Target, the protealysin inhibitor emfourin from an unclassified Streptomyces: MDITVIRTGGQGGRPRRATLTTSDPEMADLARRAVAEGHGTPPVGGPEGFSYEITVDDAAVYCADPRLTTAQAHLITEVFQQAG

Starting binder, a nanobody (VHH): QVQLVESGGGPVEAGGSLRLSCAASGRISDNYVFAWFRQAPGKEREFLSVLLWKYGSMSIADSVKGRFTMSRDPAKITVYLQMNGLKPEDTAVYYCAAADPSSNVRLDNAGDWKDWGQGTQVTVSS

The predicted pose of the binder on its target:
């Protein structure tokens, strides 16, 4: 399973991207839950918040601060922590 | 399953600071999520901040960004809300909330959170 997160917005201006390849069943479950709550098009986020595109095995969804779910917040954090 | 006890509220003058504490007990795993909300008289609960326990990463609502900060002490199993530059419009009951890793809570939606403290009153005088 390949998980890619692209983070845009915020004060810094530069997009950030991370990709995690995993066979961990707990990460796979987290990814499925995060995608289930995602939007098909980018939602309007807060003026200073981040927007996210989450891609799991070629299926992309969108979410944005502050309207993440717990699964989305955990997945985003784990991908950036583990991928670097 | 988890019990939450807020403390540190009280009266404070405008421009002042307070630090709220939320002590957690019960079964807490690394993937727990903690949040602060507040409820002003006649208003719905407003999302303020969230902290993911495992790495201590936090996010803060735009309305209080730059003034409020959320943090944790792993040794005390406690989360904090540091509030600076307090204004009369910050007067509210402040609530701590928690979500276990199996929950799929929308972070800014108070109705999704199940574990709440009893709240602590903050009153900011002008």
């Amino acid at each position: 399973m390949d998980i890619t997160v692209i983070r845009t917005g915020g004060q810094g201006g530069r997009p950030r991207r991370a990709t995690l390849t995993t066979s961990d069943p707990e990460m796979a479950d987290l990814a499925r839950r995060a995608v289930a709550e995602g939007h098909g098009t980018p939602p309007v986020g807060g003026p200073e918040g981040f927007s996210y595109e989450i891609t799991v095995d070629d299926a992309a969804v969108y979410c944005a601060d502050p309207r993440l779910t717990t699964a989305q917040a955990h997945l985003i954090t784990e991908v950036f922590q583990q991928a670097g | 399953q988890v019990q939450l006890v807020e403390s540190g509220g009280g009266p404070v003058e405008a421009g002042g600071s307070l630090r709220l504490s939320c002590a957690a007990s019960g079964r807490i795993s690394d993937n727990y999520v903690f949040a602060w909300f507040r409820q002003a008289p006649g208003k719905e609960r407003e999302f303020l901040s969230v902290l993911l326990w495992k790495y201590g990463s936090m996010s803060i609502a735009d309305s209080v960004k730059g003034r409020f900060t959320m943090s944790r002490d792993p040794a005390k199993i406690t989360v904090y809300l540091q509030m600076n530059g307090l204004k009369p419009e910050d007067t509210a009951v402040y609530y701590c909330a928690a979500a276990d890793p199996s929950s799929n809570v929308r972070l800014d939606n108070a109705g999704d959170w199940k574990d709440w403290g009893q709240g602590t009153q903050v009153t900011v005088s002008s």

The site spans the target's Pro66–Thr69 loop and the helix that follows, from Thr70 to Gln81, with Arg33, Glu37, Pro47 and Glu48 nearby. The binder's CDR3 runs along the loop, while CDR1 and CDR2 meet the helix. Numbering is sequential along each chain and follows no antibody scheme.

All complexes here are computer models, and the binding outcomes drawn from them are predictions, not measurements. Each trial mutates the template, meaning the best binder so far, and is compared with it.

## Trial 1

Leu52Ile/Ser102Thr is predicted to bind more weakly than the starting design, which remains the template. In CDR2, Leu52 packs against the target's Ala73, His74 and Thr77, whereas Ser102 in CDR3 only grazes Arg33. The variant yields no reliable pose. Both mutations add branching next to the backbone, which may fit poorly at either position.

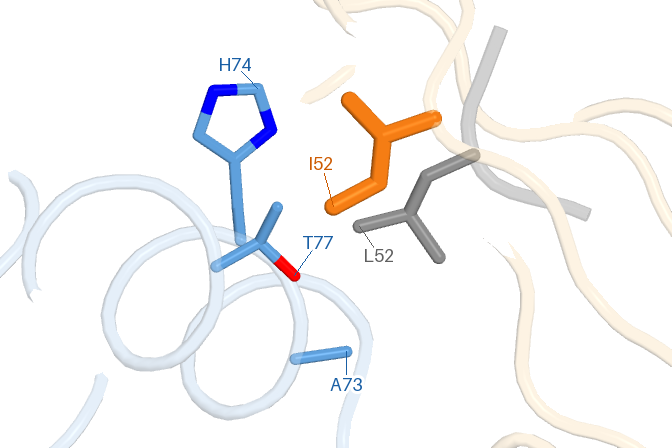
Leu52Ile beside the target's Ala73, His74 and Thr77, with the old side chain gray, the new one orange and target residues blue. Throughout, dashed lines are the polar contacts of just the one model drawn; only those that persist from model to model count as bonds in the text.

## Trial 2

Tyr55Pro/Arg106His is predicted to be very damaging and is dropped. The CDR2 residue Tyr55 lies against the target's Thr77, Glu78 and Gln81 and hydrogen-bonds to Glu78, while Arg106 in CDR3 has little contact. The variant cannot be placed with confidence. Proline lacks tyrosine's reach and hydroxyl, a plausible cause, though His106 may contribute.

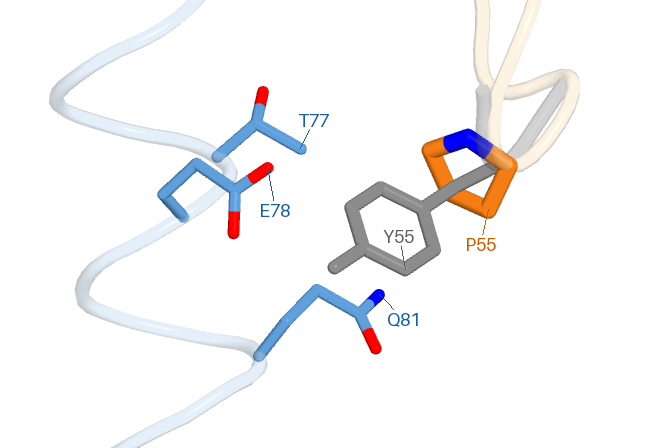
Tyr55Pro overlaid on the template's pose, with target Thr77, Glu78 and Gln81.

## Trial 3

Asn31Leu, in CDR1, is predicted to be tolerated, and the template is unchanged. The backbone hydrogen bond to the target's His74 survives, and leucine adds packing on His74 and Glu26. The binder's framework Lys65 loses its hydrogen bond to the Glu48 backbone, perhaps offsetting that gain.

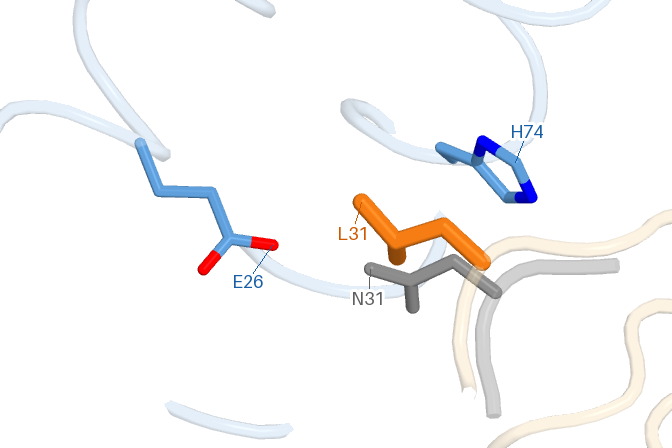
Asn31Leu with target Glu26 and His74.

## Trial 4

Ser57Asn is predicted to be advantageous and becomes the template. Serine at this CDR2 position hardly reaches the target's Thr77, but the longer asparagine hydrogen-bonds to it. That bond probably outweighs the packing lost between the binder's Asp62 and the target's Pro47.

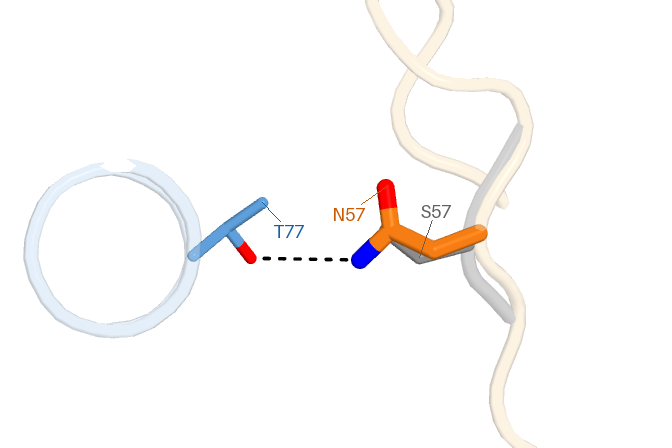
Ser57Asn with target Thr77.

## Trial 5

With Tyr55Asn/Asn104Val, binding is predicted to be much weaker, so the template stands. Asn104 in CDR3 hydrogen-bonds to the target's Thr69 and the backbone of Ala71, which a valine side chain cannot do. Position 55 also gives up its ring. No dependable pose emerges, and either loss could be responsible.

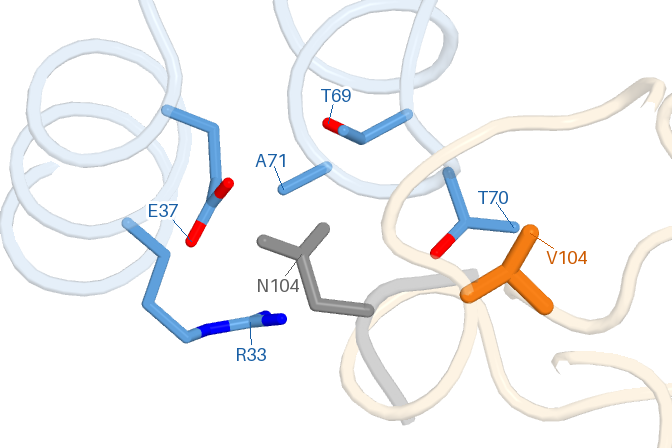
Asn104Val overlaid on the template's pose, with target Arg33, Glu37, Thr69, Thr70 and Ala71.

## Trial 6

Tyr55Met/Leu107Arg is predicted to be highly damaging and is discarded. Leu107 in CDR3 pairs its backbone with the target's Leu68 and packs on Leu68, Thr69 and Thr70. The variant has no trustworthy pose. Arginine may be too long and charged for that spot, and methionine lacks the ring and hydroxyl of Tyr55.

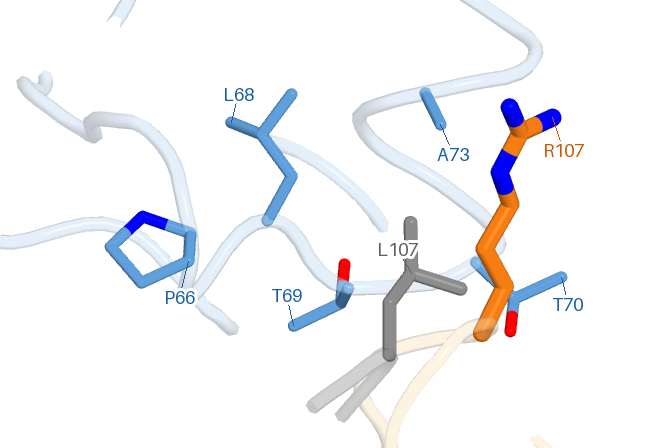
Leu107Arg with target Pro66, Leu68, Thr69, Thr70 and Ala73.

## Trial 7

Val105Ser is predicted to bind far more weakly and is not kept. Val105 in CDR3 hydrogen-bonds to the target's Thr70 through its backbone, which serine could also do, so the contacts do not explain why the pose becomes uncertain. Valine's branched, nonpolar side chain may help hold the loop in shape.

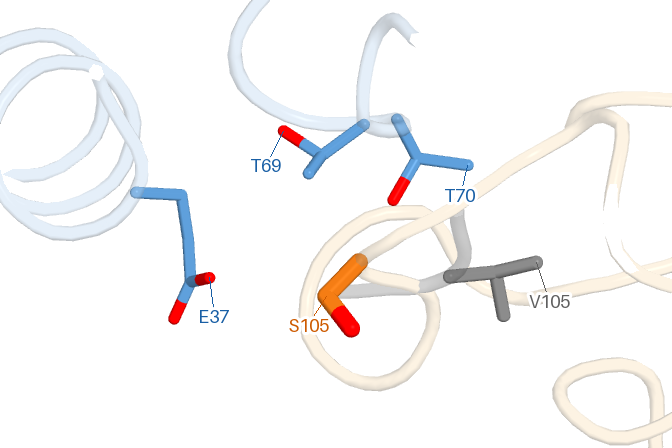
Val105Ser overlaid on the template's pose, with target Glu37, Thr69 and Thr70.

## Trial 8

Leu52Val/Ala99Glu is predicted to do severe damage, leaving the template as it is. No convincing pose is found. Valine may be too short to replace Leu52 against the target's Ala73, His74 and Thr77. Equally, glutamate brings bulk and charge to a CDR3 position where alanine just brushes Thr70.

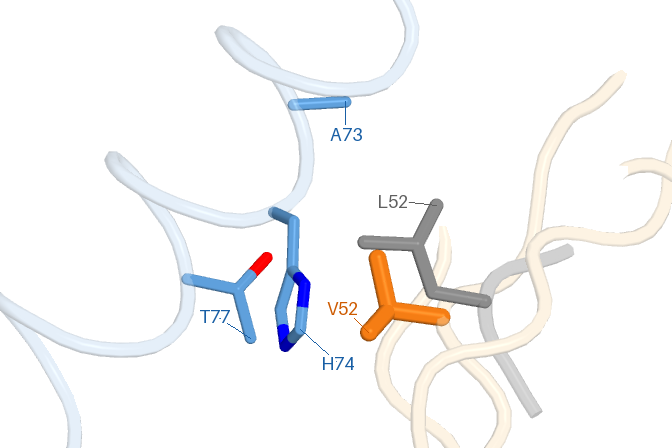
Leu52Val with target Ala73, His74 and Thr77.

## Trial 9

Tyr55Asn alone is predicted to bind much more weakly and is set aside. The model again fails to settle on a pose, so this mutation could account for trial 5 by itself. Asparagine can form hydrogen bonds, but it probably cannot cover the target's Thr77, Glu78 and Gln81 as the ring does.

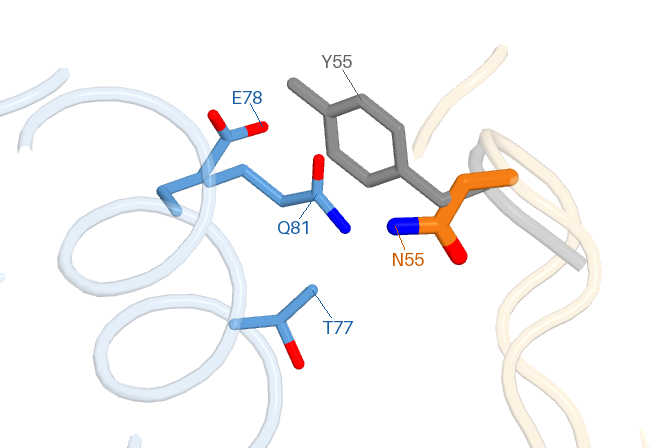
Tyr55Asn overlaid on the template's pose, with target Thr77, Glu78 and Gln81.

## Trial 10

Leu107Gly is predicted to be very damaging, and the template keeps its leucine. Glycine preserves the backbone hydrogen bond to the target's Leu68 but loses the packing on Leu68, Thr69 and Thr70. Backbone pairing appears insufficient without a side chain filling this space.

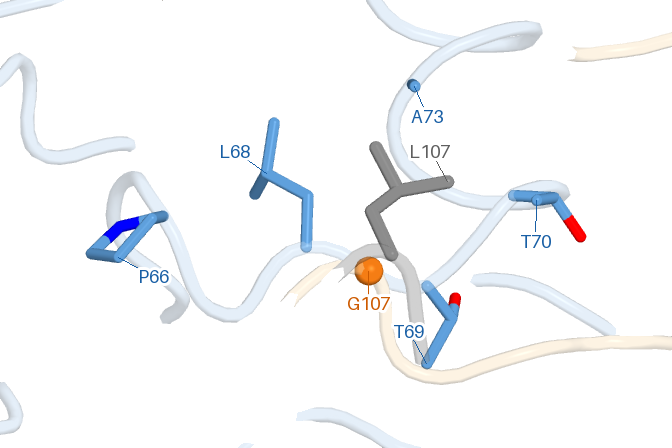
Leu107Gly with target Pro66, Leu68, Thr69, Thr70 and Ala73.

## Trial 11

Asn31Leu/Leu107Ile is predicted to bind more tightly, and both mutations enter the template. Leu31 adds packing on the target's His74, Ile107 retains leucine's contacts, and the binder's Asn104 gains a hydrogen bond to the Arg33 backbone. Asn31Leu was neutral on an earlier template, hinting that isoleucine seats CDR3 better, but Leu107Ile is not tested alone.

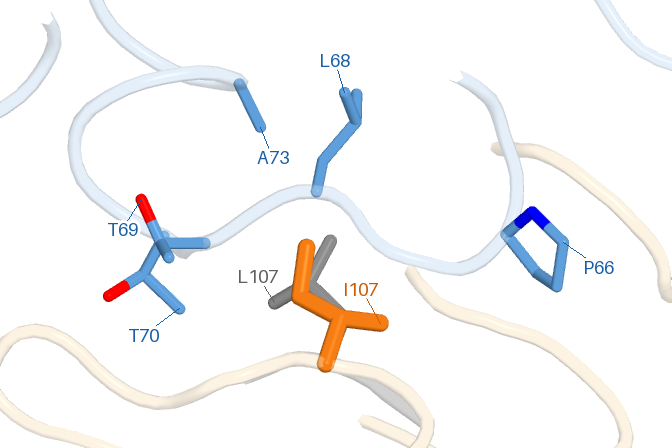
Leu107Ile with target Pro66, Leu68, Thr69, Thr70 and Ala73.

## Trial 12

Ser102Asp is predicted to be tolerated, with no gain, and is not adopted. Ser102 has no persistent target contact in this template, and aspartate only skims the target's Arg33. The opposite charges form no salt bridge, which may be why little changes.

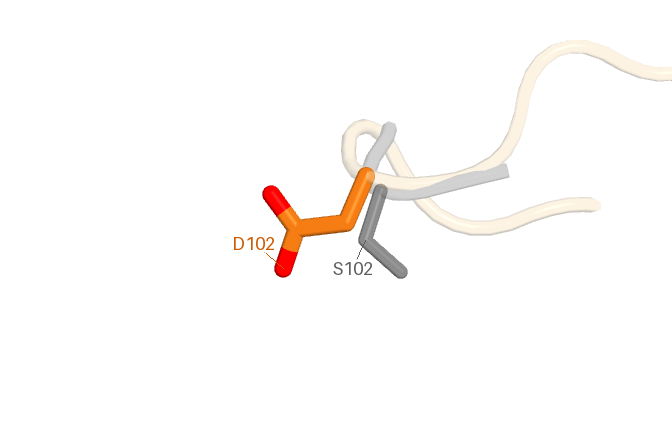
Ser102Asp, with no target residue near enough to show.

## Trial 13

For Asn104Tyr/Asp108Gly, the prediction is weaker binding, so the template stays. Tyrosine packs on the target's Glu37 but abandons asparagine's hydrogen bonds to Arg33, Thr69 and Ala71. In the same CDR3 stretch, Gly108 trades packing on Pro66 and Arg67, and a salt bridge to Arg67, for backbone pairing with Pro66. The binder's Val105 also loses a hydrogen bond to Thr70. The new contacts apparently fall short of the old.

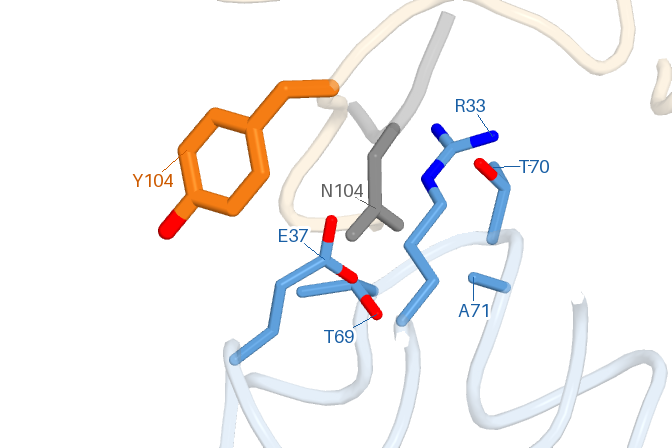
Asn104Tyr with target Arg33, Glu37, Thr69, Thr70 and Ala71.

## Trial 14

Asn104Glu/Arg106Pro is predicted to be severely damaging and is dropped. Its pose is unreliable. Glutamate replaces a well-connected amide with a negative charge near the target's Glu37, while proline may distort the backbone between the binder's Val105 and Ile107, which both pair with the target.

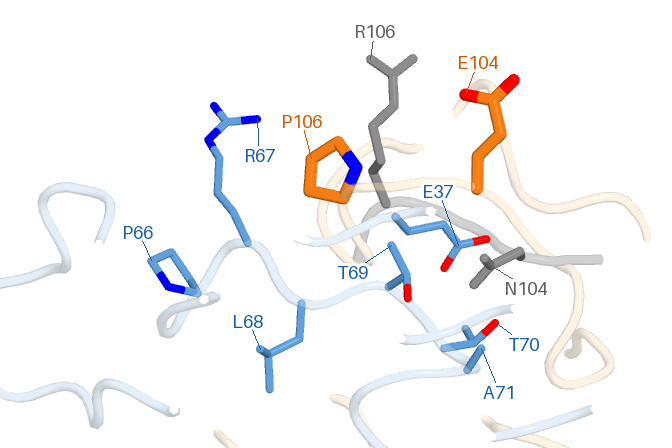
Asn104Glu/Arg106Pro with target Glu37 and the stretch from Pro66 to Ala71.

## Trial 15

Ser103Gly is predicted to be neutral, and the template is retained. The backbone at this CDR3 position switches its hydrogen bond from the target's Thr70 to Arg33. The serine side chain seems to contribute little.

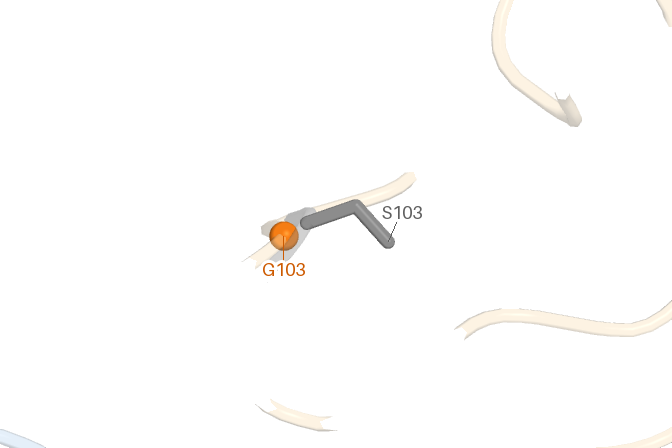
Ser103Gly, with no target residue within drawing range.

## Trial 16

Ser103Leu/Asp108Ile is predicted to be advantageous and is carried forward as the template. Leu103 keeps the backbone hydrogen bond to the target's Thr70. Ile108 gives up the Arg67 salt bridge but still packs on Pro66 and Arg67, and the binder's Lys54 gains packing on Glu78. A nonpolar side chain may suit the proline ring and arginine's aliphatic stem, although the two mutations' effects cannot be separated.

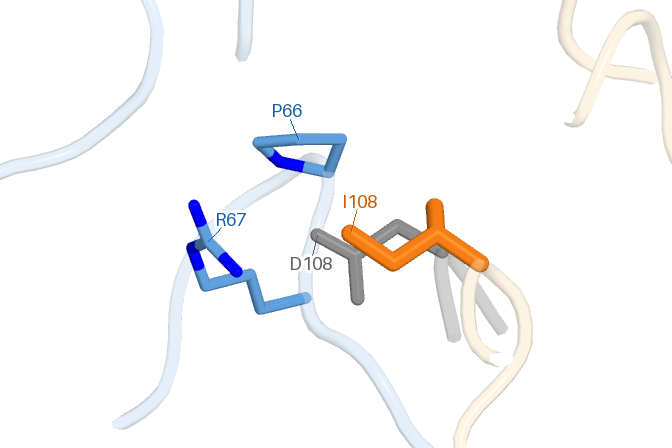
Asp108Ile with target Pro66 and Arg67.

## Trial 17

Leu31Ala/Ile107Thr is predicted to bind far more weakly and is discarded. Ala31 keeps its backbone bond to the target's His74 but no longer packs there. Thr107 hydrogen-bonds to the Pro66 and Leu68 backbones yet loses the packing on Leu68, Thr69 and Thr70. The binder's Lys54 also stops packing on Glu78. As with Leu107Gly, lost nonpolar contact is the likely cost.

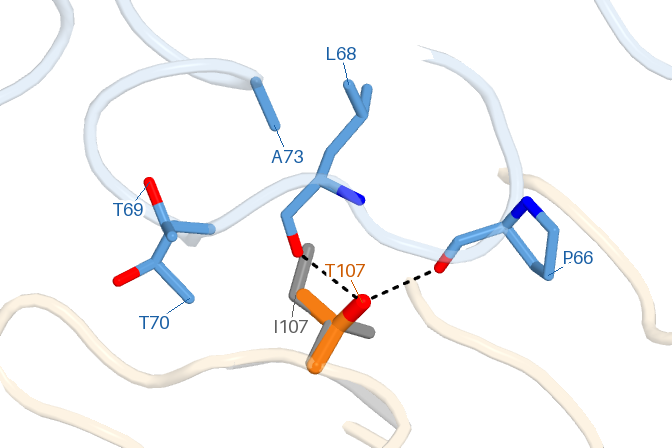
Ile107Thr with target Pro66, Leu68, Thr69, Thr70 and Ala73.

## Trial 18

Tyr55Leu/Asn104Ser is predicted to be very damaging, so the template holds. Leu55 packs only on the target's Gln81, giving up Thr77 and Glu78. Ser104 keeps the bond to Ala71 and adds one to Glu37, but lets go of Arg33 and Thr69. Elsewhere in the binder, Leu52 gains packing on Thr77 and Lys54 loses it on Glu78. Both mutations thin out the interface, and either may matter.

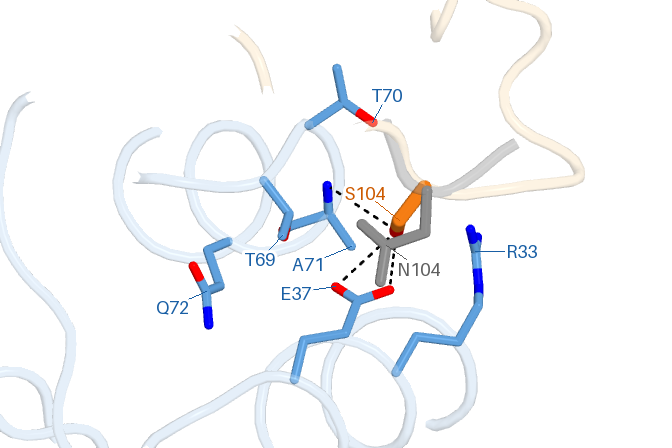
Asn104Ser with target Arg33, Glu37 and Thr69 through Gln72.

## What the target favors

The best design, from trial 16, carries Asn31Leu/Ser57Asn/Ser103Leu/Leu107Ile/Asp108Ile. Its interface is modeled with confidence, and it is predicted to bind far more tightly than the starting design.

Final sequence: QVQLVESGGGPVEAGGSLRLSCAASGRISDLYVFAWFRQAPGKEREFLSVLLWKYGNMSIADSVKGRFTMSRDPAKITVYLQMNGLKPEDTAVYYCAAADPSLNVRIINAGDWKDWGQGTQVTVSS

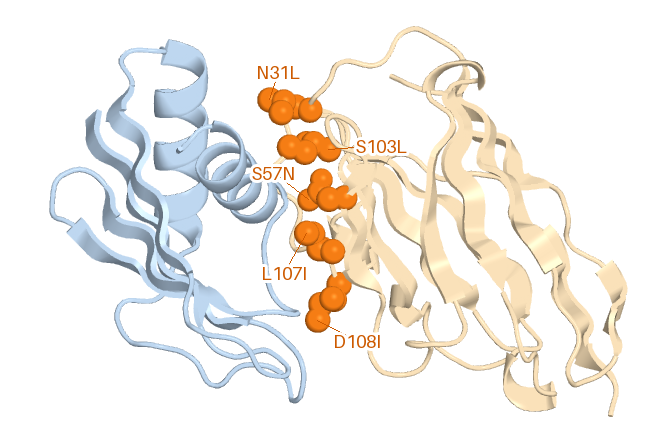
The final complex, with the target pale blue, the binder pale orange and the mutated side chains as orange spheres.

Along the target's helix, the predictions favor a binder with Tyr55 covering Thr77, Glu78 and Gln81, Lys54 forming a salt bridge with Glu78, and Asn57 reaching Thr77. Leucines at 31 and 52 and Val33 supply packing around His74.

Along the target's loop and the start of the helix, they favor CDR3 backbone pairing supported by Val105 and a bulky aliphatic residue at 107, with the Asn104 amide linking Arg33, Thr69 and Ala71. Position 108 can be nonpolar, without a salt bridge, and positions 102 and 103 are more permissive.

The changes to avoid are shrinking 107 or making it polar, putting serine at 105, and replacing Tyr55. Replacing Leu52 or Asn104 also looks unfavorable, though that evidence comes only from paired mutations.